Nanobody design against Bacteriovorax methylated-DNA--protein-cysteine methyltransferase

The target is methylated-DNA--protein-cysteine methyltransferase from an unclassified Bacteriovorax.

Target sequence: MQLTFKSEFGMIKISGCERYIRSVEIVKEDNNIDEKNLPEHFFKAQTQLREFFSGARKEFDLPLKPEGTEFQLAVWNEMLKIPYGETVSYGEIGQRIQRPKAYQAIGSACGKNPIPFIIPCHRVVAANGIGGFSLGLQSKKNLLNLESCSN

Starting nanobody, numbered sequentially along the chain: QVQLAESGGGLVQAGGSLRLSCAASGRTSSLLAMGWFRQAPGKERDFVAGIRWGYTSAYYADSVKGRFTITRDNYKNTLYLQMDSLKPEDTAVYYCKGFRYIPSEEIYENVWGQGTLVTVSS

Predicted starting complex, target first:
Amino acid sequence: MQLTFKSEFGMIKISGCERYIRSVEIVKEDNNIDEKNLPEHFFKAQTQLREFFSGARKEFDLPLKPEGTEFQLAVWNEMLKIPYGETVSYGEIGQRIQRPKAYQAIGSACGKNPIPFIIPCHRVVAANGIGGFSLGLQSKKNLLNLESCSN
Amino acid sequence: QVQLAESGGGLVQAGGSLRLSCAASGRTSSLLAMGWFRQAPGKERDFVAGIRWGYTSAYYADSVKGRFTITRDNYKNTLYLQMDSLKPEDTAVYYCKGFRYIPSEEIYENVWGQGTLVTVSS
Repeated sequence: MQLTFKSEFGMIKISGCERYIRSVEIVKEDNNIDEKNLPEHFFKAQTQLREFFSGARKEFDLPLKPEGTEFQLAVWNEMLKIPYGETVSYGEIGQRIQRPKAYQAIGSACGKNPIPFIIPCHRVVAANGIGGFSLGLQSKKNLLNLESCSN
Repeated sequence: QVQLAESGGGLVQAGGSLRLSCAASGRTSSLLAMGWFRQAPGKERDFVAGIRWGYTSAYYADSVKGRFTITRDNYKNTLYLQMDSLKPEDTAVYYCKGFRYIPSEEIYENVWGQGTLVTVSS
């Protein structure tokens, strides 16, 4: 099941099952996918993402089921705890999951986040700068600026 | 399962204060964050204030910054909203929201309380 819509970050594709959102990604073009009979949480996700991109929404209310390894889920779980308008370092994530030496593995897990924006990998930064972002550094800068100005 | 119960609503005059409470019970160790939302008549639920586990900083909607303070009591698993300098536009049903992770199913879900009415008269 999937729903696509245009945004200032590109064409957003929301994917999931009957009960959960599983992924959000930027795609190159609109697929002619039948949107009939989609569960309500797909339309809620579209609405909430649009509100988030405008700066009007600071909290999501969506059912999520990101799939990953136990380590990835631990990292994503800590990312979900980062407040709107704040950032943490990869090292701080490592301290919180009791893996303080796993800096590069944490960075890899952040990059493999299946639900960007909602699981806020853009709020994780390097000690010496912005760090990486799976949707590109300009998108990360735009999101951080949005959250800083709206907080 | 997590249950949320709000209390402390009521009628207050403009300029007054109220303190809302949200008691969390059940499997509260699954909570990652809690917050307050409100719904005025004929409007959608709007964010008011939030706090995340492991962080001391709170975050607020612009309309309540400087007037409302969110706090928590870790021992009682209770979230508080101190509302000062109340205005008639603060009149709403106030809802407590919890965001939880369920490890056995690897899912994230929101849970809502039933709400408590706050009426601010001029």

All structures and binding outcomes here are computed predictions, untested by experiment.

Round 1. Y101L is predicted to bind far worse than the starting design. In the binder's CDR3, Y101 rests against target N77; with leucine there, the nanobody cannot be placed reliably on the target. Leucine remains hydrophobic but lacks the ring and hydroxyl, either of which may help support the loop.

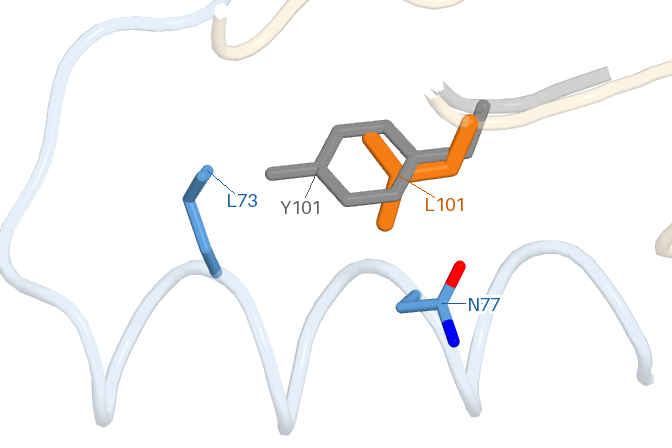
Y101L near target L73 and N77, with the old side chain in gray, the new one in orange and target residues in blue. These views use one predicted model apiece and draw its polar contacts as dashes; the discussion ignores those that don't recur across predictions.

Round 2. Y101V is also expected to hurt badly. A short, branched side chain replaces the tyrosine beside target N77, and again no dependable complex emerges. Both results suggest that hydrophobic character alone is not enough at this position.

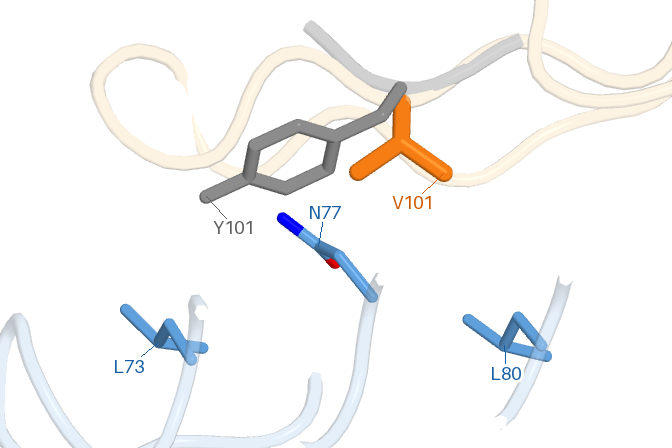
Y101V with target L73, N77 and L80.

Round 3. With Y55R, predicted binding is much worse. The binder's Y55, in CDR2, lies across target K81, I82, P83, V88 and R96, whereas the arginine variant has no well-defined placement. A flexible cation is probably a poor substitute for a flat ring on a nonpolar patch bordered by positive charges.

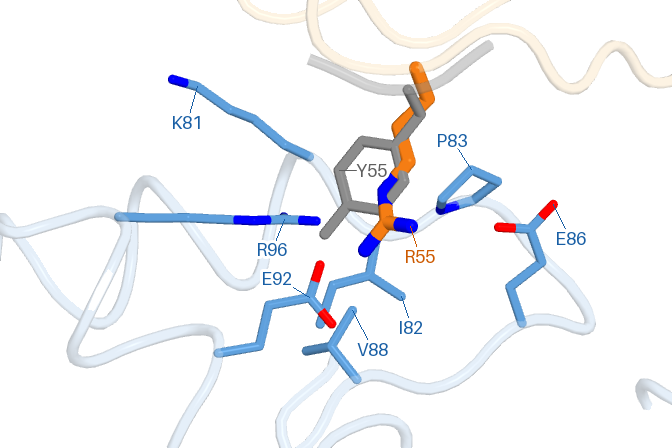
Y55R with target K81, I82, P83, V88 and R96.

Round 4. G54Q is expected to hurt severely. The backbone of this CDR2 glycine hydrogen-bonds to target R96, and the swap leaves the binding geometry uncertain. Glycine allows turns that other residues strain to adopt, so glutamine may distort the loop or simply lack room.

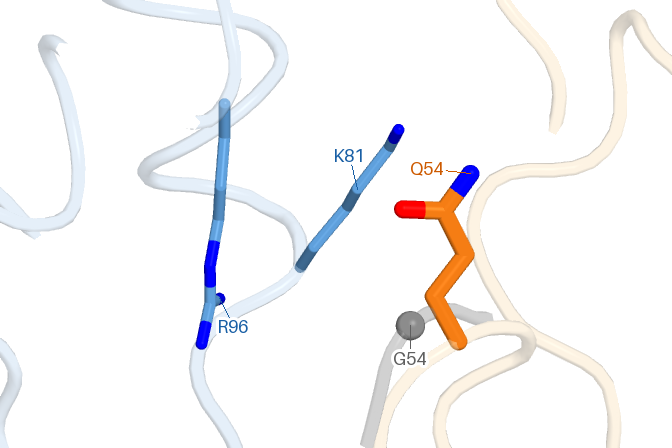
G54Q beside target K81 and R96.

Round 5. G54Q+Y55W+S57R+F99Q is predicted to bind far worse. Besides changing binder G54 and Y55, it replaces the CDR2 serine that hydrogen-bonds to target E86 and the CDR3 phenylalanine that touches target L80. The new complex is too uncertain to interpret. G54Q is already damaging alone, so little can be learned about its companions.

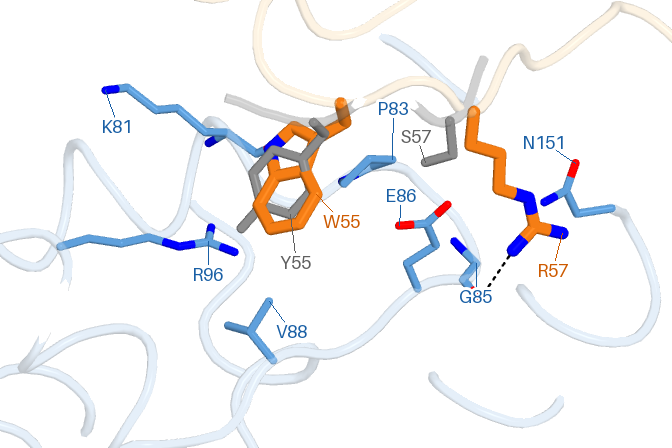
The Y55W and S57R swaps with target K81, P83, E86, V88 and R96.

Round 6. For L32F+R52K+G54Q+N110D, the prediction is again much worse binding. In the working design, CDR1 residue L32 touches target N77 and K81, and CDR3 residue N110 hydrogen-bonds to target D61. CDR2 residue R52 forms a salt bridge with target E59 and a hydrogen bond to the target's L80 backbone. The variant gives no trustworthy arrangement, and G54Q once more obscures the effects of the other swaps.

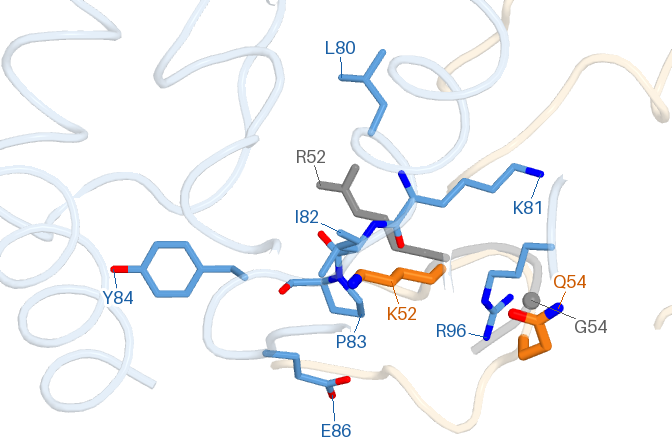
R52K and G54Q, with the variant overlaid on the earlier design's pose, near target L80, K81, P83 and R96.

Round 7. E106Q is expected to help greatly, and the variant becomes the working design. This CDR3 position sits against target L73 before and after the swap. Glutamine keeps nearly the same shape without the charge, which plausibly makes it easier to hold beside a leucine. Elsewhere, binder K65 is no longer close to the like-charged target K58, though the importance of that shift is unclear.

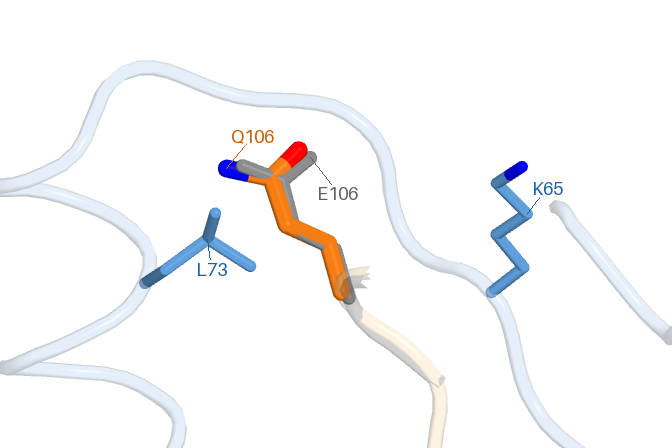
E106Q with target K65 and L73.

Round 8. L32D+Y55E+Y101F+Q106W is predicted to bind far worse than the new working design. Acids replace the binder's L32 and Y55, both in contact with target K81, while the ring beside target N77 loses its hydroxyl and the residue against target L73 grows bulky. No reliable binding mode is found. Losing the Y55 ring is a plausible cause, but the swaps cannot be separated.

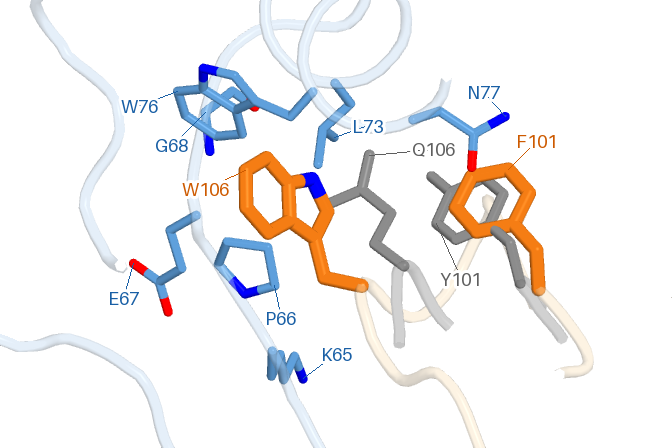
Q106W and Y101F, with the variant overlaid on the earlier design's pose, near target P66, L73, W76 and N77.

Round 9. F99Y is expected to hurt a great deal. Either ring at this CDR3 position touches target L80, but in the variant binder L32 loses contact with target N77, and binder K65 again approaches target K58. The added hydroxyl may be hard to accommodate in leucine-rich surroundings, although the contacts alone do not explain so large a drop.

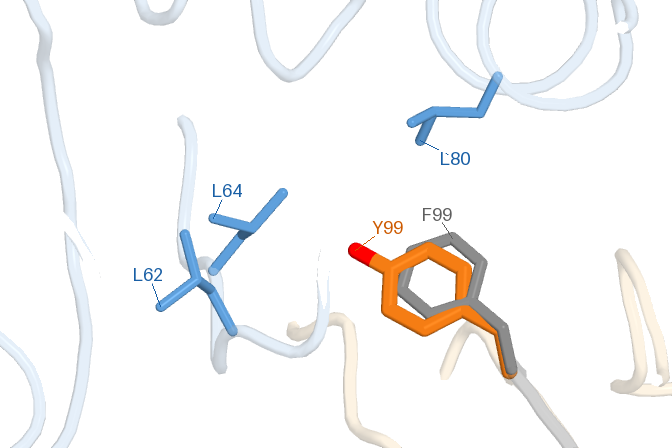
F99Y with target L62, L64 and L80.

Round 10. Y55N makes predicted binding much worse. With the tyrosine gone from the patch around target I82, P83 and V88, the nanobody's position becomes uncertain. Asparagine is neutral, so the charge introduced in round 3 is unlikely to be the whole problem; the broad ring surface probably matters.

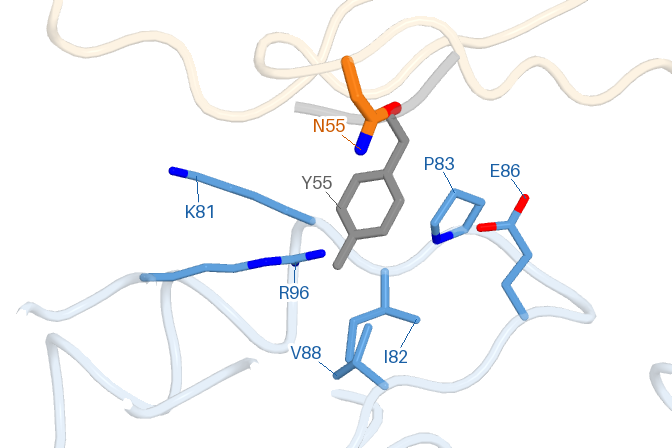
Y55N with target K81, I82, P83, V88 and R96.

Round 11. I107V is predicted to bind better and joins E106Q in the working design. Valine keeps this CDR3 position's contacts with target Y20 and K65 and may fit there more easily, but no new favorable contact accounts for the gain. The improvement comes even as binder K65 moves near target K58 and binder Y101 leaves target N77. This suggests that the charge pairing is tolerable and that Y101 matters for something beyond that contact.

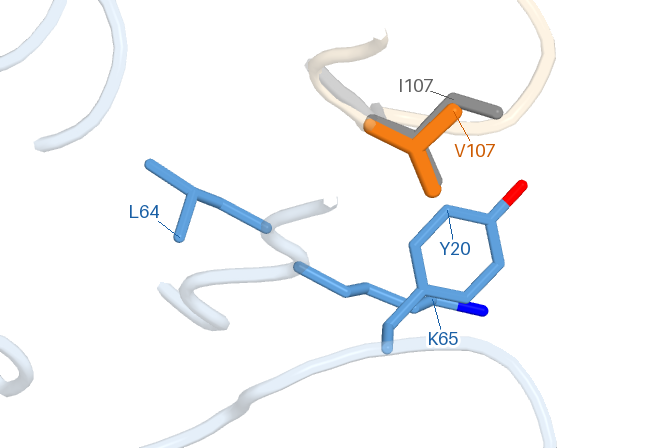
I107V with target Y20, L64 and K65.

Round 12. W53I+F99L+Y108W+E109D is expected to help, and all four swaps carry forward. In CDR3, W108 retains the tyrosine's backbone hydrogen bond with target L64, its hydrogen bond to target N77 and its contacts with target P66 and L80. Its other packing shifts from L64 to the target's helical L73 and N77. Binder D109 rests against target P63, giving up the glutamate's salt bridge to target R19 and hydrogen bond to target Y20. Binder L99 has no persistent target contact, position 53 in CDR2 still only grazes target K81, and binder G54 loses its bond to target R96. The larger ring at 108 may offset these losses, but the gain belongs to the set.

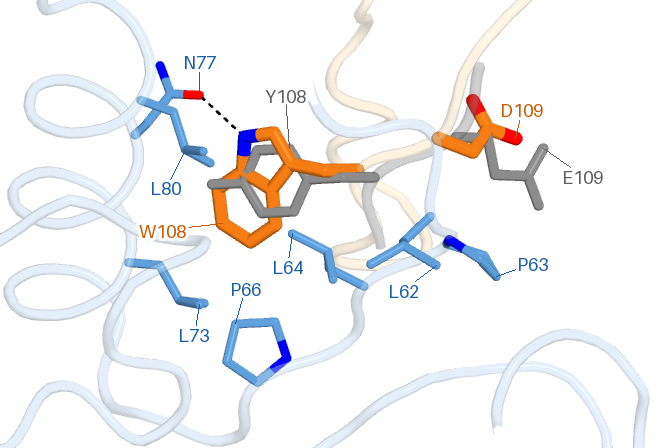
Y108W and E109D with target P63, L64, P66, L73, N77 and L80.

Round 13. E105D leaves predicted binding essentially unchanged, and the working design keeps E105. Both acids at this CDR3 position merely brush target K65, so shortening the side chain appears to have little to disturb or improve.

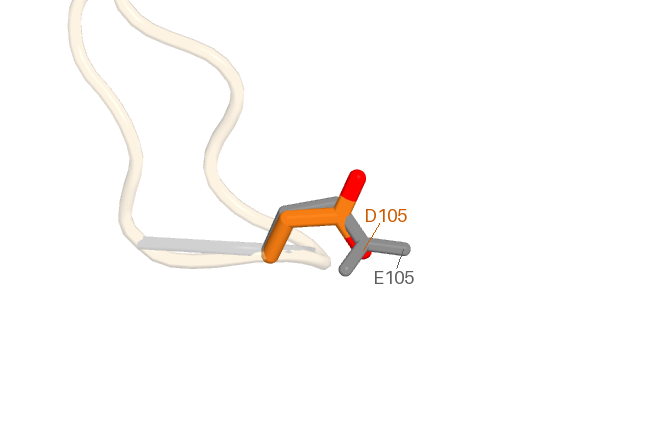
E105D, with no target residue near enough to be drawn.

Round 14. Y55F+S57T+W108F+D109E is predicted to bind far worse. Binder F55 covers the same patch as tyrosine but cannot hydrogen-bond to target R96, while T57 preserves the bond to target E86. Binder F108 keeps its backbone pairing with target L64, yet loses the hydrogen bond to target N77 and the contact with target L73. Binder E109 regains target Y20. Elsewhere, binder K65 and N110 lose their bonds to the backbone of target S150 and L62, respectively. Removing the polar groups from both rings may be costly, though neither swap is isolated.

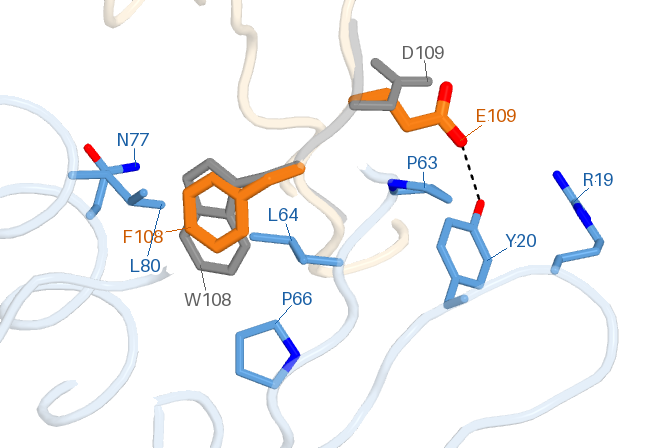
W108F and D109E with target Y20, P63, L64, P66, N77 and L80.

Round 15. V107L is expected to make little difference and is not adopted. Leucine stays against target Y20 but loses target K65, while binder Y101 returns to target N77. The position seems to accept several aliphatic side chains.

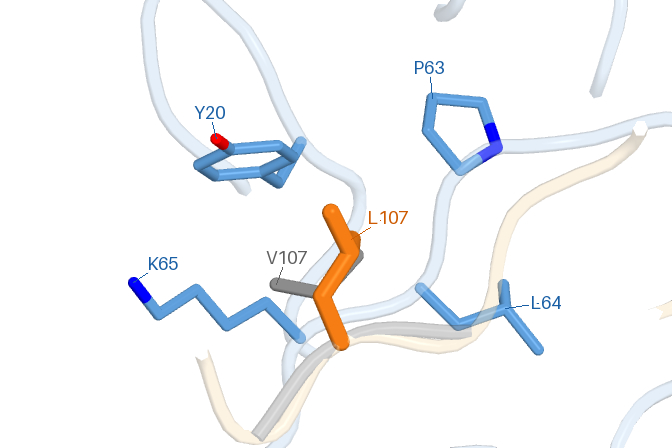
V107L with target Y20, P63, L64 and K65.

Round 16. With L32F, the nanobody is predicted to bind much worse. The CDR1 leucine touches target K81; phenylalanine also reaches target L80, but binder Y55 loses contact with target I82. The bigger side chain may crowd the neighboring CDR2 interface, costing more than its added contact provides.

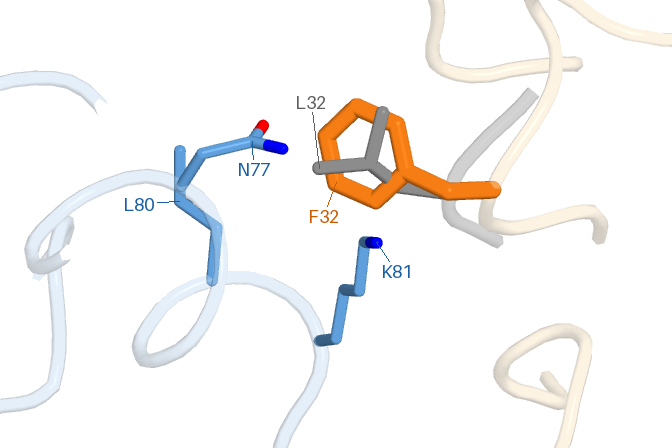
L32F with target N77, L80 and K81.

Round 17. Y55D is expected to hurt heavily. The tyrosine's packing and its hydrogen bond to target R96 disappear, and aspartate finds no lasting partner. The nanobody shifts: its L32 leaves target K81 and its F47 leaves target K58 and E59. New salt bridges from binder D46 to target K58 and binder R52 to target E78 do not compensate. As with arginine and asparagine, the likely problem is the missing aromatic surface.

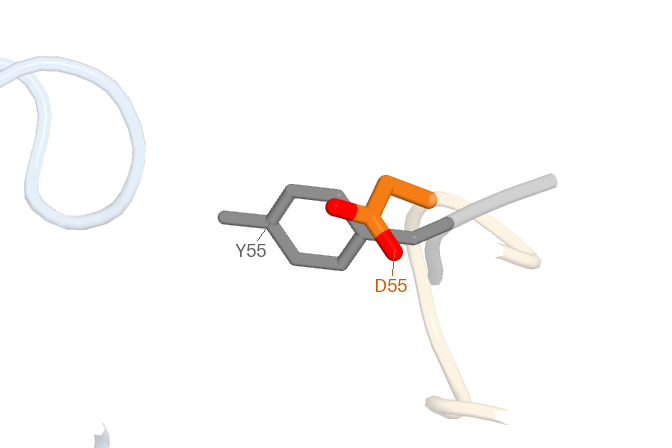
Y55D, with the old binder overlaid on the new pose and no target residue near enough to be drawn.

The best design overall is the working design from round 12, carrying W53I+F99L+E106Q+I107V+Y108W+E109D. It is predicted to bind far better than the start, and its interface is modelled with confidence.

Final nanobody: QVQLAESGGGLVQAGGSLRLSCAASGRTSSLLAMGWFRQAPGKERDFVAGIRIGYTSAYYADSVKGRFTITRDNYKNTLYLQMDSLKPEDTAVYYCKGLRYIPSEQVWDNVWGQGTLVTVSS

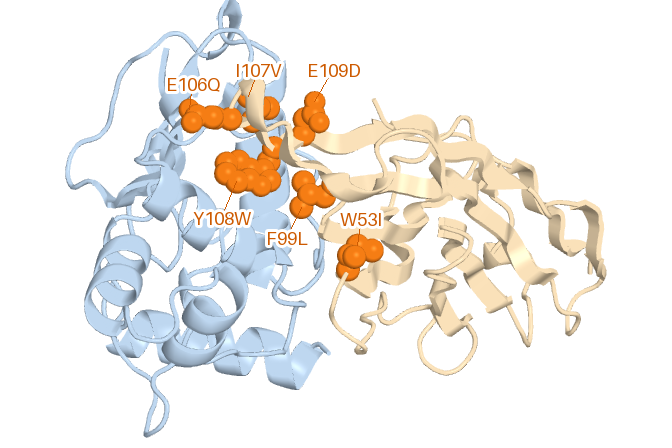
The whole final complex, with the target in pale blue, the binder in pale orange and side chains that differ from the start as orange spheres.

Against this target, the predictions favor a CDR2 with tyrosine at 55, covering target K81, I82, P83 and V88 and hydrogen-bonding to target R96. They also favor glycine at binder position 54 and leucine over phenylalanine at 32. A polar network persists in the best design: binder R52, Y59 and K97 engage target E59, binder S57 bonds to target E86, binder D62 pairs with target K58, and binder N110 bonds to target D61. Framework residues F37, F47 and W112 add packing along that K58 to D61 stretch. None of these supporting residues is tested alone.

In CDR3, the clearest predicted gain comes from neutral glutamine in place of glutamate at 106, against target L73. Valine or leucine suits 107 beside target Y20, and tyrosine is preferred at 101. Tryptophan at 108 spans target P66, L73, N77 and L80 while supplying a hydrogen bond, although its support comes only from combined swaps. The predictions argue against small polar or charged residues at 55, glutamine at 54, leucine or valine at 101, and tyrosine at 99.